# Fitting a minibinder to uracil-DNA glycosylase

How do you grip a surface where exposed hydrophobic side chains sit among small polar groups and positive charges? This site on Helcococcus uracil-DNA glycosylase, an enzyme that removes uracil from DNA, poses that problem with a mix of prolines, leucine, serines, lysines and arginines, mostly on loops. None of the binders here has been made or tested, so all structures and binding effects are predictions.

Target sequence: MIGNEWDIVLKDIFDSEEFNIFMNNIYMDYENFDVYPKREDIFKAFELTDYSDVKIVILGQDPYHQRGQANGLAFSVNKGVKMPPSLRNIFKEIKEDLGIVNTNTDLTNWANQGILLLNTVLTVKDSKPKSYANTYWNKFTDKVISRVSKKGNIIFLLWGNDAINKSRLICENNYILTSTHPSPLSAYRGFLGCRHFSKANNILVDLNKDIIDWSTNENNN

Starting binder, a helical design of 64 residues: MSLDDLLNDNSTETYTEDELESISQEVMDFVMEQGITDEQEKELFKDRNKAFRAVQKWKKLKSQ

Predicted starting complex, target first:
């Protein structure tokens, strides 16, 4: 399914009738509607961040719903796409917290360092936000969150009430950092000033793990 | 029109989180076009419902 350890960890789900019926309906929707991200990018977060490599989980809600935006990673858009409002505030907080200035909107570099950029709903119809909310996607991603938490010593960044409610799925031996959502309408009520990026790196140091380079540098030497 | 003019209203209408999120791109565009500083943005979003109405007013004026 994914081509890595997720195929073992999620085998019972990927082999289930419920998942396969749901995915057939999703694939039919790709044929009949404009659905985002591109079909090959639905599971991009799992492709870039293997199960054994997960250090941090960042939860998003559903993909960006305008053509060309969503690339399969929560909050991320392809380079050259107009920076989304929530990502602008994420980069603003990183600058205040760590002094790093980010302009590249593609978060692939974070995923490659062990950040699972997981939307709780993995598809969206063009211009119809939350069009797949309260579907099997939520059951699927709830199972992923729960199973990742069973590894222990995972850092969960939970921004906004919907993400914070997922804390009920997270085992005790993990780290949970919460704030308001980075949206312009909520960021000044807690997200800005939260310092989650330095806090996550401090936890990784305590765990004897490599810290995250929170820059979104190009993938070059 | 000034930011103070856009914020001048008597409405007490409140909005759901989904309604507020629906205009996030327009909020970003508003902040950039008005040259709103970080300090002004912080003050603006102390009252999200009032900020929402200001952005909607600005959007209507822009479309004329």

Each mutant carries a single swap and is compared with the parent, the best design so far.

## Helices 2 and 3 along the target's 183–189 loop

In binder helix 2, E21H replaces a glutamate that hydrogen bonds to target S183. The swap is predicted to be tolerated, with no clear gain, so the parent stays. Histidine keeps the bond and adds contact with target L185, suggesting that a negative charge is optional here.

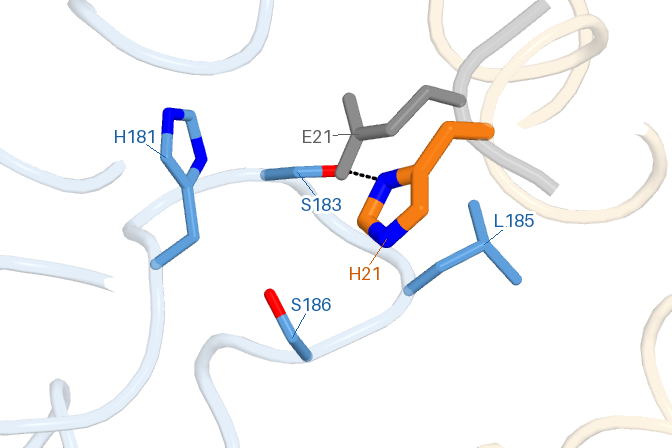
E21H beside target H181, S183, L185 and S186, with the old side chain gray, the new one orange and target residues blue. These views use one predicted model apiece and draw its polar contacts as dashes; the text counts only contacts that most of the models share.

In helix 3, binder E41 forms salt bridges with target R88 and K92, and both hydrogen bonds to and rests against target Y188. E41V is predicted to be harmless, though it is not kept. Valine meets target P184 and the binder shifts, trading several helix 2 contacts for new ones around target G160, N161 and K130. That rearrangement may offset the lost salt bridges.

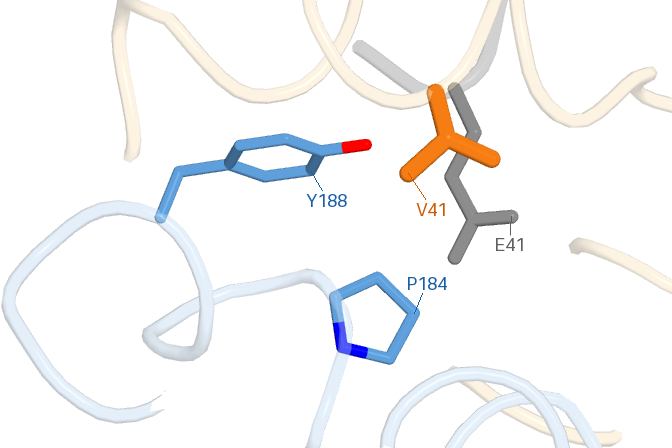
E41V with target P184 and Y188, the parent overlaid on the mutant's pose.

S24Y puts a tyrosine where a helix 2 serine touches target P85 and hydrogen bonds to target S183. This mutant is predicted to bind far worse. It cannot be placed reliably on the target, perhaps because the ring is too large for the space serine occupies.

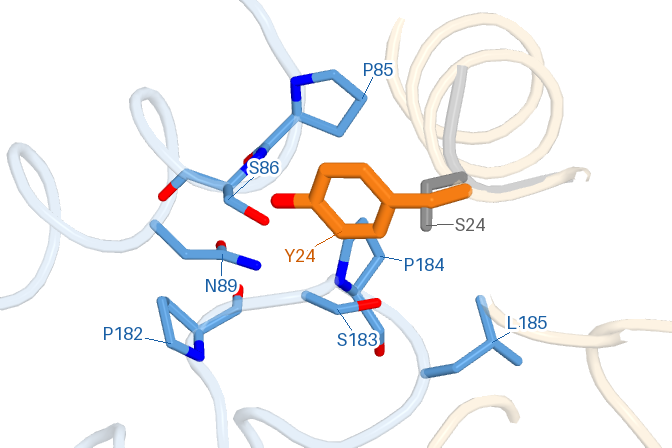
S24Y overlaid on the parent's pose, among target P85, S86, N89 and P182 through L185.

Binder K42 lies against target Y188, and K42R preserves its positive charge. Predicted binding is essentially unchanged, and lysine stays. Arginine meets the same tyrosine, while binder S24 loses contact with target P85. Either long side chain seems able to do this job.

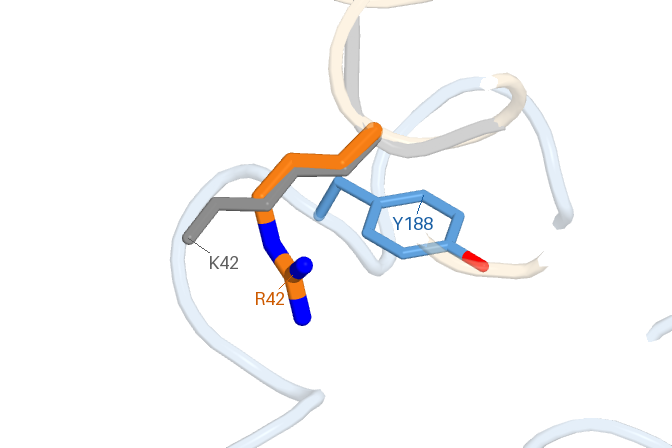
K42R next to target Y188.

## The contacts at target L185, R88 and K92

L20K introduces a charge where a helix 2 leucine nestles against target L185. The swap is expected to reduce affinity. No dependable bound arrangement emerges, but a charged side chain is plausibly a poorer partner for the target's leucine.

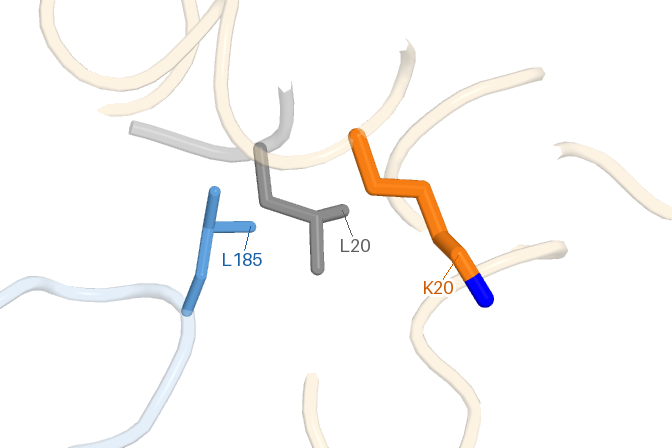
L20K facing target L185.

E41D shortens the binder glutamate that reaches target R88, K92 and Y188 by one carbon. It is predicted to be highly damaging, and the binder's placement becomes uncertain. Charge alone appears insufficient: aspartate may fall short of those partners, and it also favors helices less than glutamate does.

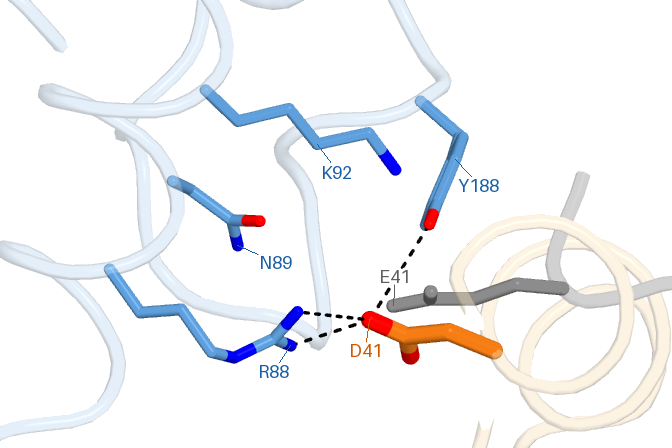
E41D with target R88, N89, K92 and Y188.

E41F offers an aromatic ring in place of that glutamate's salt bridges and hydrogen bond. The mutant is predicted to bind worse, with no well-defined pose. The ring may sacrifice the polar contacts while being too bulky to settle as valine does.

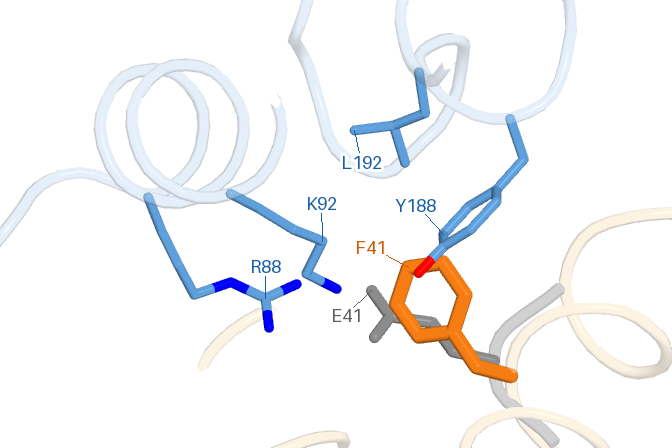
E41F superimposed on the parent's pose near target R88, K92, Y188 and L192.

E41R reverses the charge facing target R88 and K92. This is predicted to weaken binding greatly. Its contacts cannot be assigned with confidence, though repulsion among positive side chains is a likely contributor. Glutamate stays.

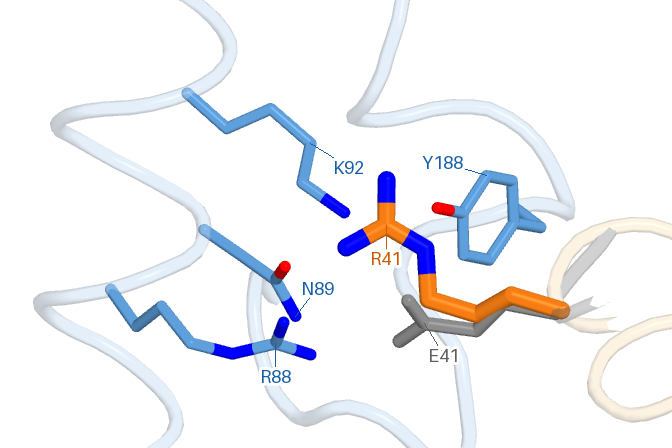
E41R placed on the parent's pose beside target R88, N89, K92 and Y188.

Back on helix 2, L20W exchanges the leucine touching target L185 for the largest aromatic side chain. The swap is predicted to be harmful and yields no trustworthy pose. Hydrophobicity alone seems not to be enough, and tryptophan's size or shape may fit poorly. The starting design remains the parent.

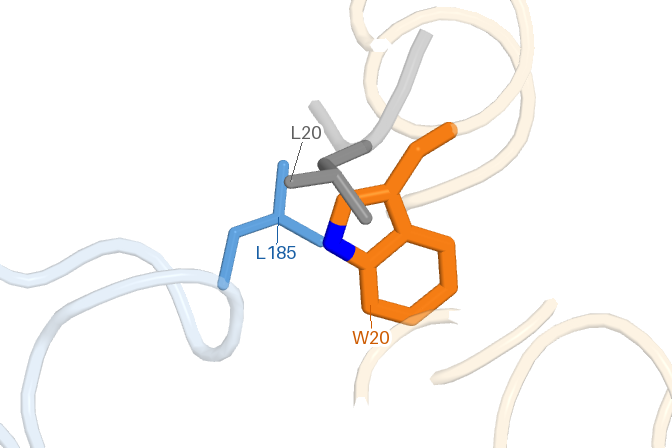
L20W alongside target L185.

## Around target S183, L185 and Y188

Binder F45, in helix 3, rests on target L185 and Y188, and F45M replaces its rigid ring with a flexible, sulfur-containing chain. This mutant is predicted to bind far better and becomes the parent. Methionine retains the L185 contact but not the one with Y188, so the contacts do not explain the gain. A flexible chain may simply fit the loop with less strain.

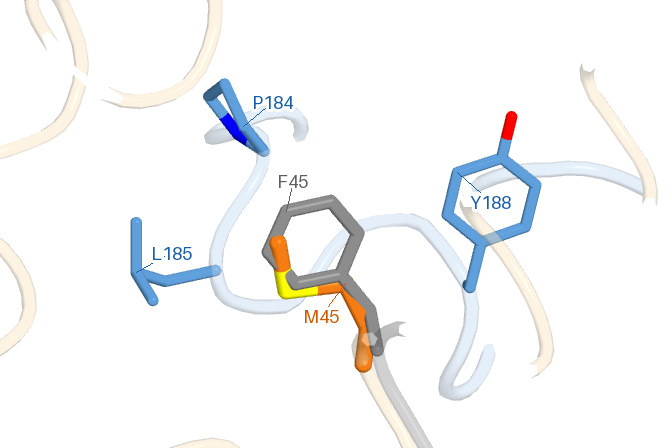
F45M with target P184, L185 and Y188.

E21D shortens the binder acid that hydrogen bonds to target S183. The predicted effect is neutral, and the swap is not carried forward. Aspartate keeps the bond. Elsewhere, binder I23 and F52 gain contact with target L185, and binder S24 with target P184, while binder S24 and R48 lose hydrogen bonds to that loop. These changes may roughly cancel.

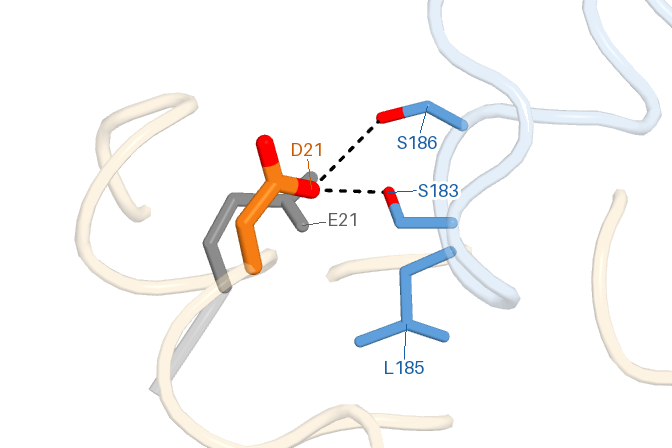
E21D near target S183, L185 and S186.

E41A leaves only a methyl group where the binder's glutamate engages target R88, K92 and Y188. It is expected to reduce affinity sharply, and the bound position is unresolved. Alanine removes the polar contacts and may be too small to compensate as valine seems to, although those two swaps have different parents.

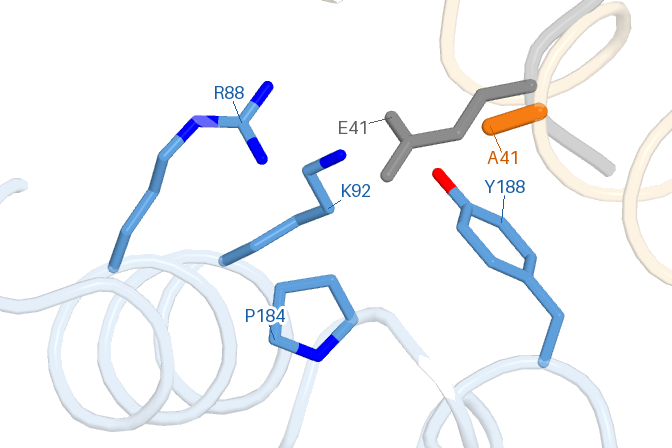
E41A overlaid on the parent's pose with target R88, K92, P184 and Y188.

E21K puts a positive charge on the binder position that hydrogen bonds to target S183. The swap is predicted to be severely damaging. Lysine loses that bond and only grazes target Q61 and H181. Since histidine and aspartate both keep the bond, this spot may prefer a hydrogen bond acceptor to a long cation.

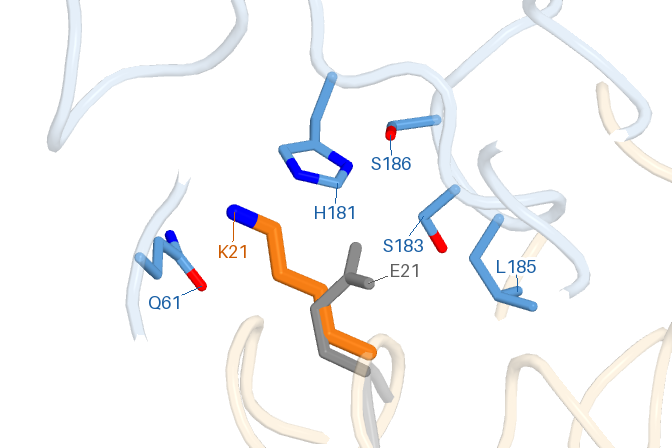
E21K among target Q61, H181, S183, L185 and S186.

L20F replaces the binder leucine on target L185 with phenylalanine. It is predicted to strengthen binding and joins F45M in the parent. The ring still touches L185, as binder I23 now does, while binder S24 meets target P184 and binder E17 hydrogen bonds to target S186. Binder E21 and S24 both lose their bonds to target S183, so these appear dispensable here. Phenylalanine may cover the target's leucine well without tryptophan's bulk, though the tryptophan mutant lacks F45M.

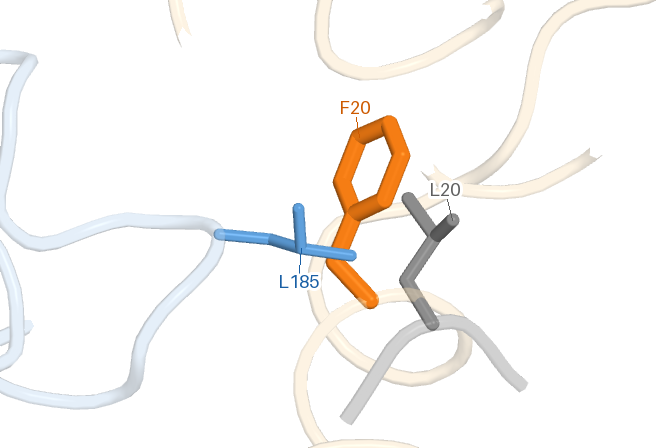
L20F beside target L185.

## Near target R189 and the prolines P85 and P184

In helix 4, binder R48 hydrogen bonds to the backbone of target L185 and lies against both that leucine and target R189, despite the latter's matching charge. R48P is predicted to weaken binding, so arginine stays. Proline touches only L185, and binder E17 switches its hydrogen bond from target S186 to N161. Losing the backbone bond, and possibly disturbing the helix, may cost more than relieving the repulsion saves.

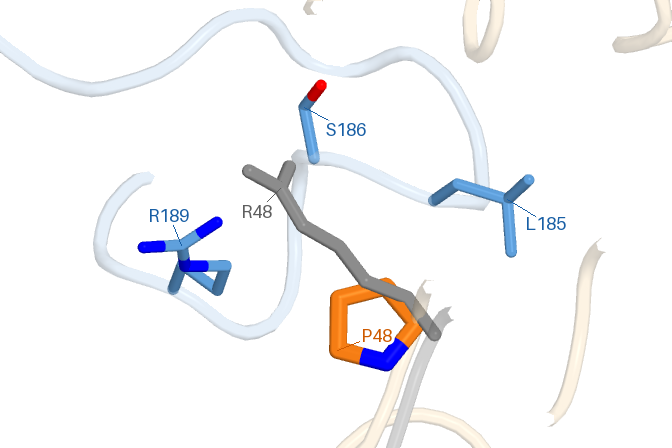
R48P with target L185, S186 and R189.

Binder V31, in helix 2, only brushes target R88, and V31Q gives it a longer, polar side chain. The swap is predicted to be advantageous and is kept. Glutamine lies against target P85 and P184, and the binder shifts. Binder D18 and E21 gain hydrogen bonds to target N161, and E21 also meets target G160, while binder S24 and Q25 give up their proline contacts. The benefit may come from glutamine's reach, the new seating, or both.

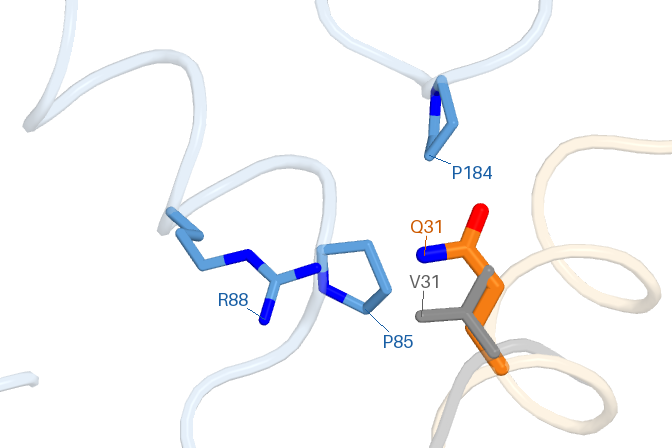
V31Q with target P85, R88 and P184, the parent overlaid on the mutant's pose.

## The whole interface

The best design combines L20F, V31Q and F45M. It is predicted to bind far better than the starting design, with a confidently modelled interface.

Final sequence: MSLDDLLNDNSTETYTEDEFESISQEVMDFQMEQGITDEQEKELMKDRNKAFRAVQKWKKLKSQ

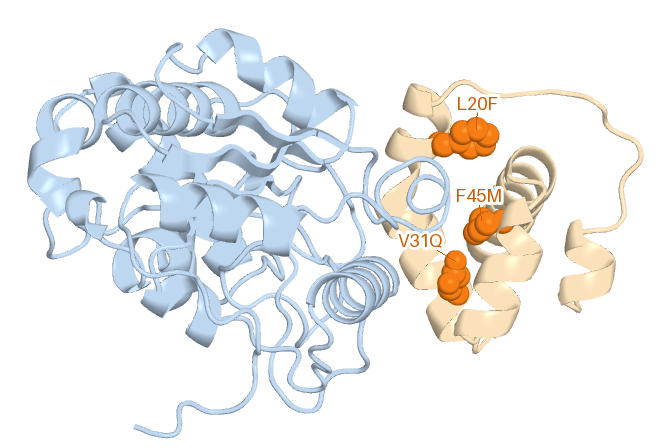
The final complex, with the target pale blue, the binder pale orange and the side chains changed by L20F, V31Q and F45M as orange spheres.

The predictions favor a binder that surrounds target L185 with well-fitted nonpolar groups: phenylalanine at binder position 20 and flexible methionine at 45, alongside I23 and V27. Binder R48 adds a hydrogen bond to that leucine's backbone, and glutamine at binder position 31 spans target P85 and P184.

Among the binder's polar positions, the models favor glutamate at 41, which in the final design pairs with target R88 and hydrogen bonds to target N89 and Y188. Of the replacements tried, only valine is tolerated, with a shifted pose. Binder position 21 accepts glutamate, aspartate or histidine, and 42 takes lysine or arginine.

The same predictions argue against lysine at binder position 20 or 21, tryptophan at 20, tyrosine in place of the small serine at 24, proline at 48, and aspartate, alanine, phenylalanine or arginine at 41. On this surface, a side chain's length and shape appear to matter as much as its chemical class.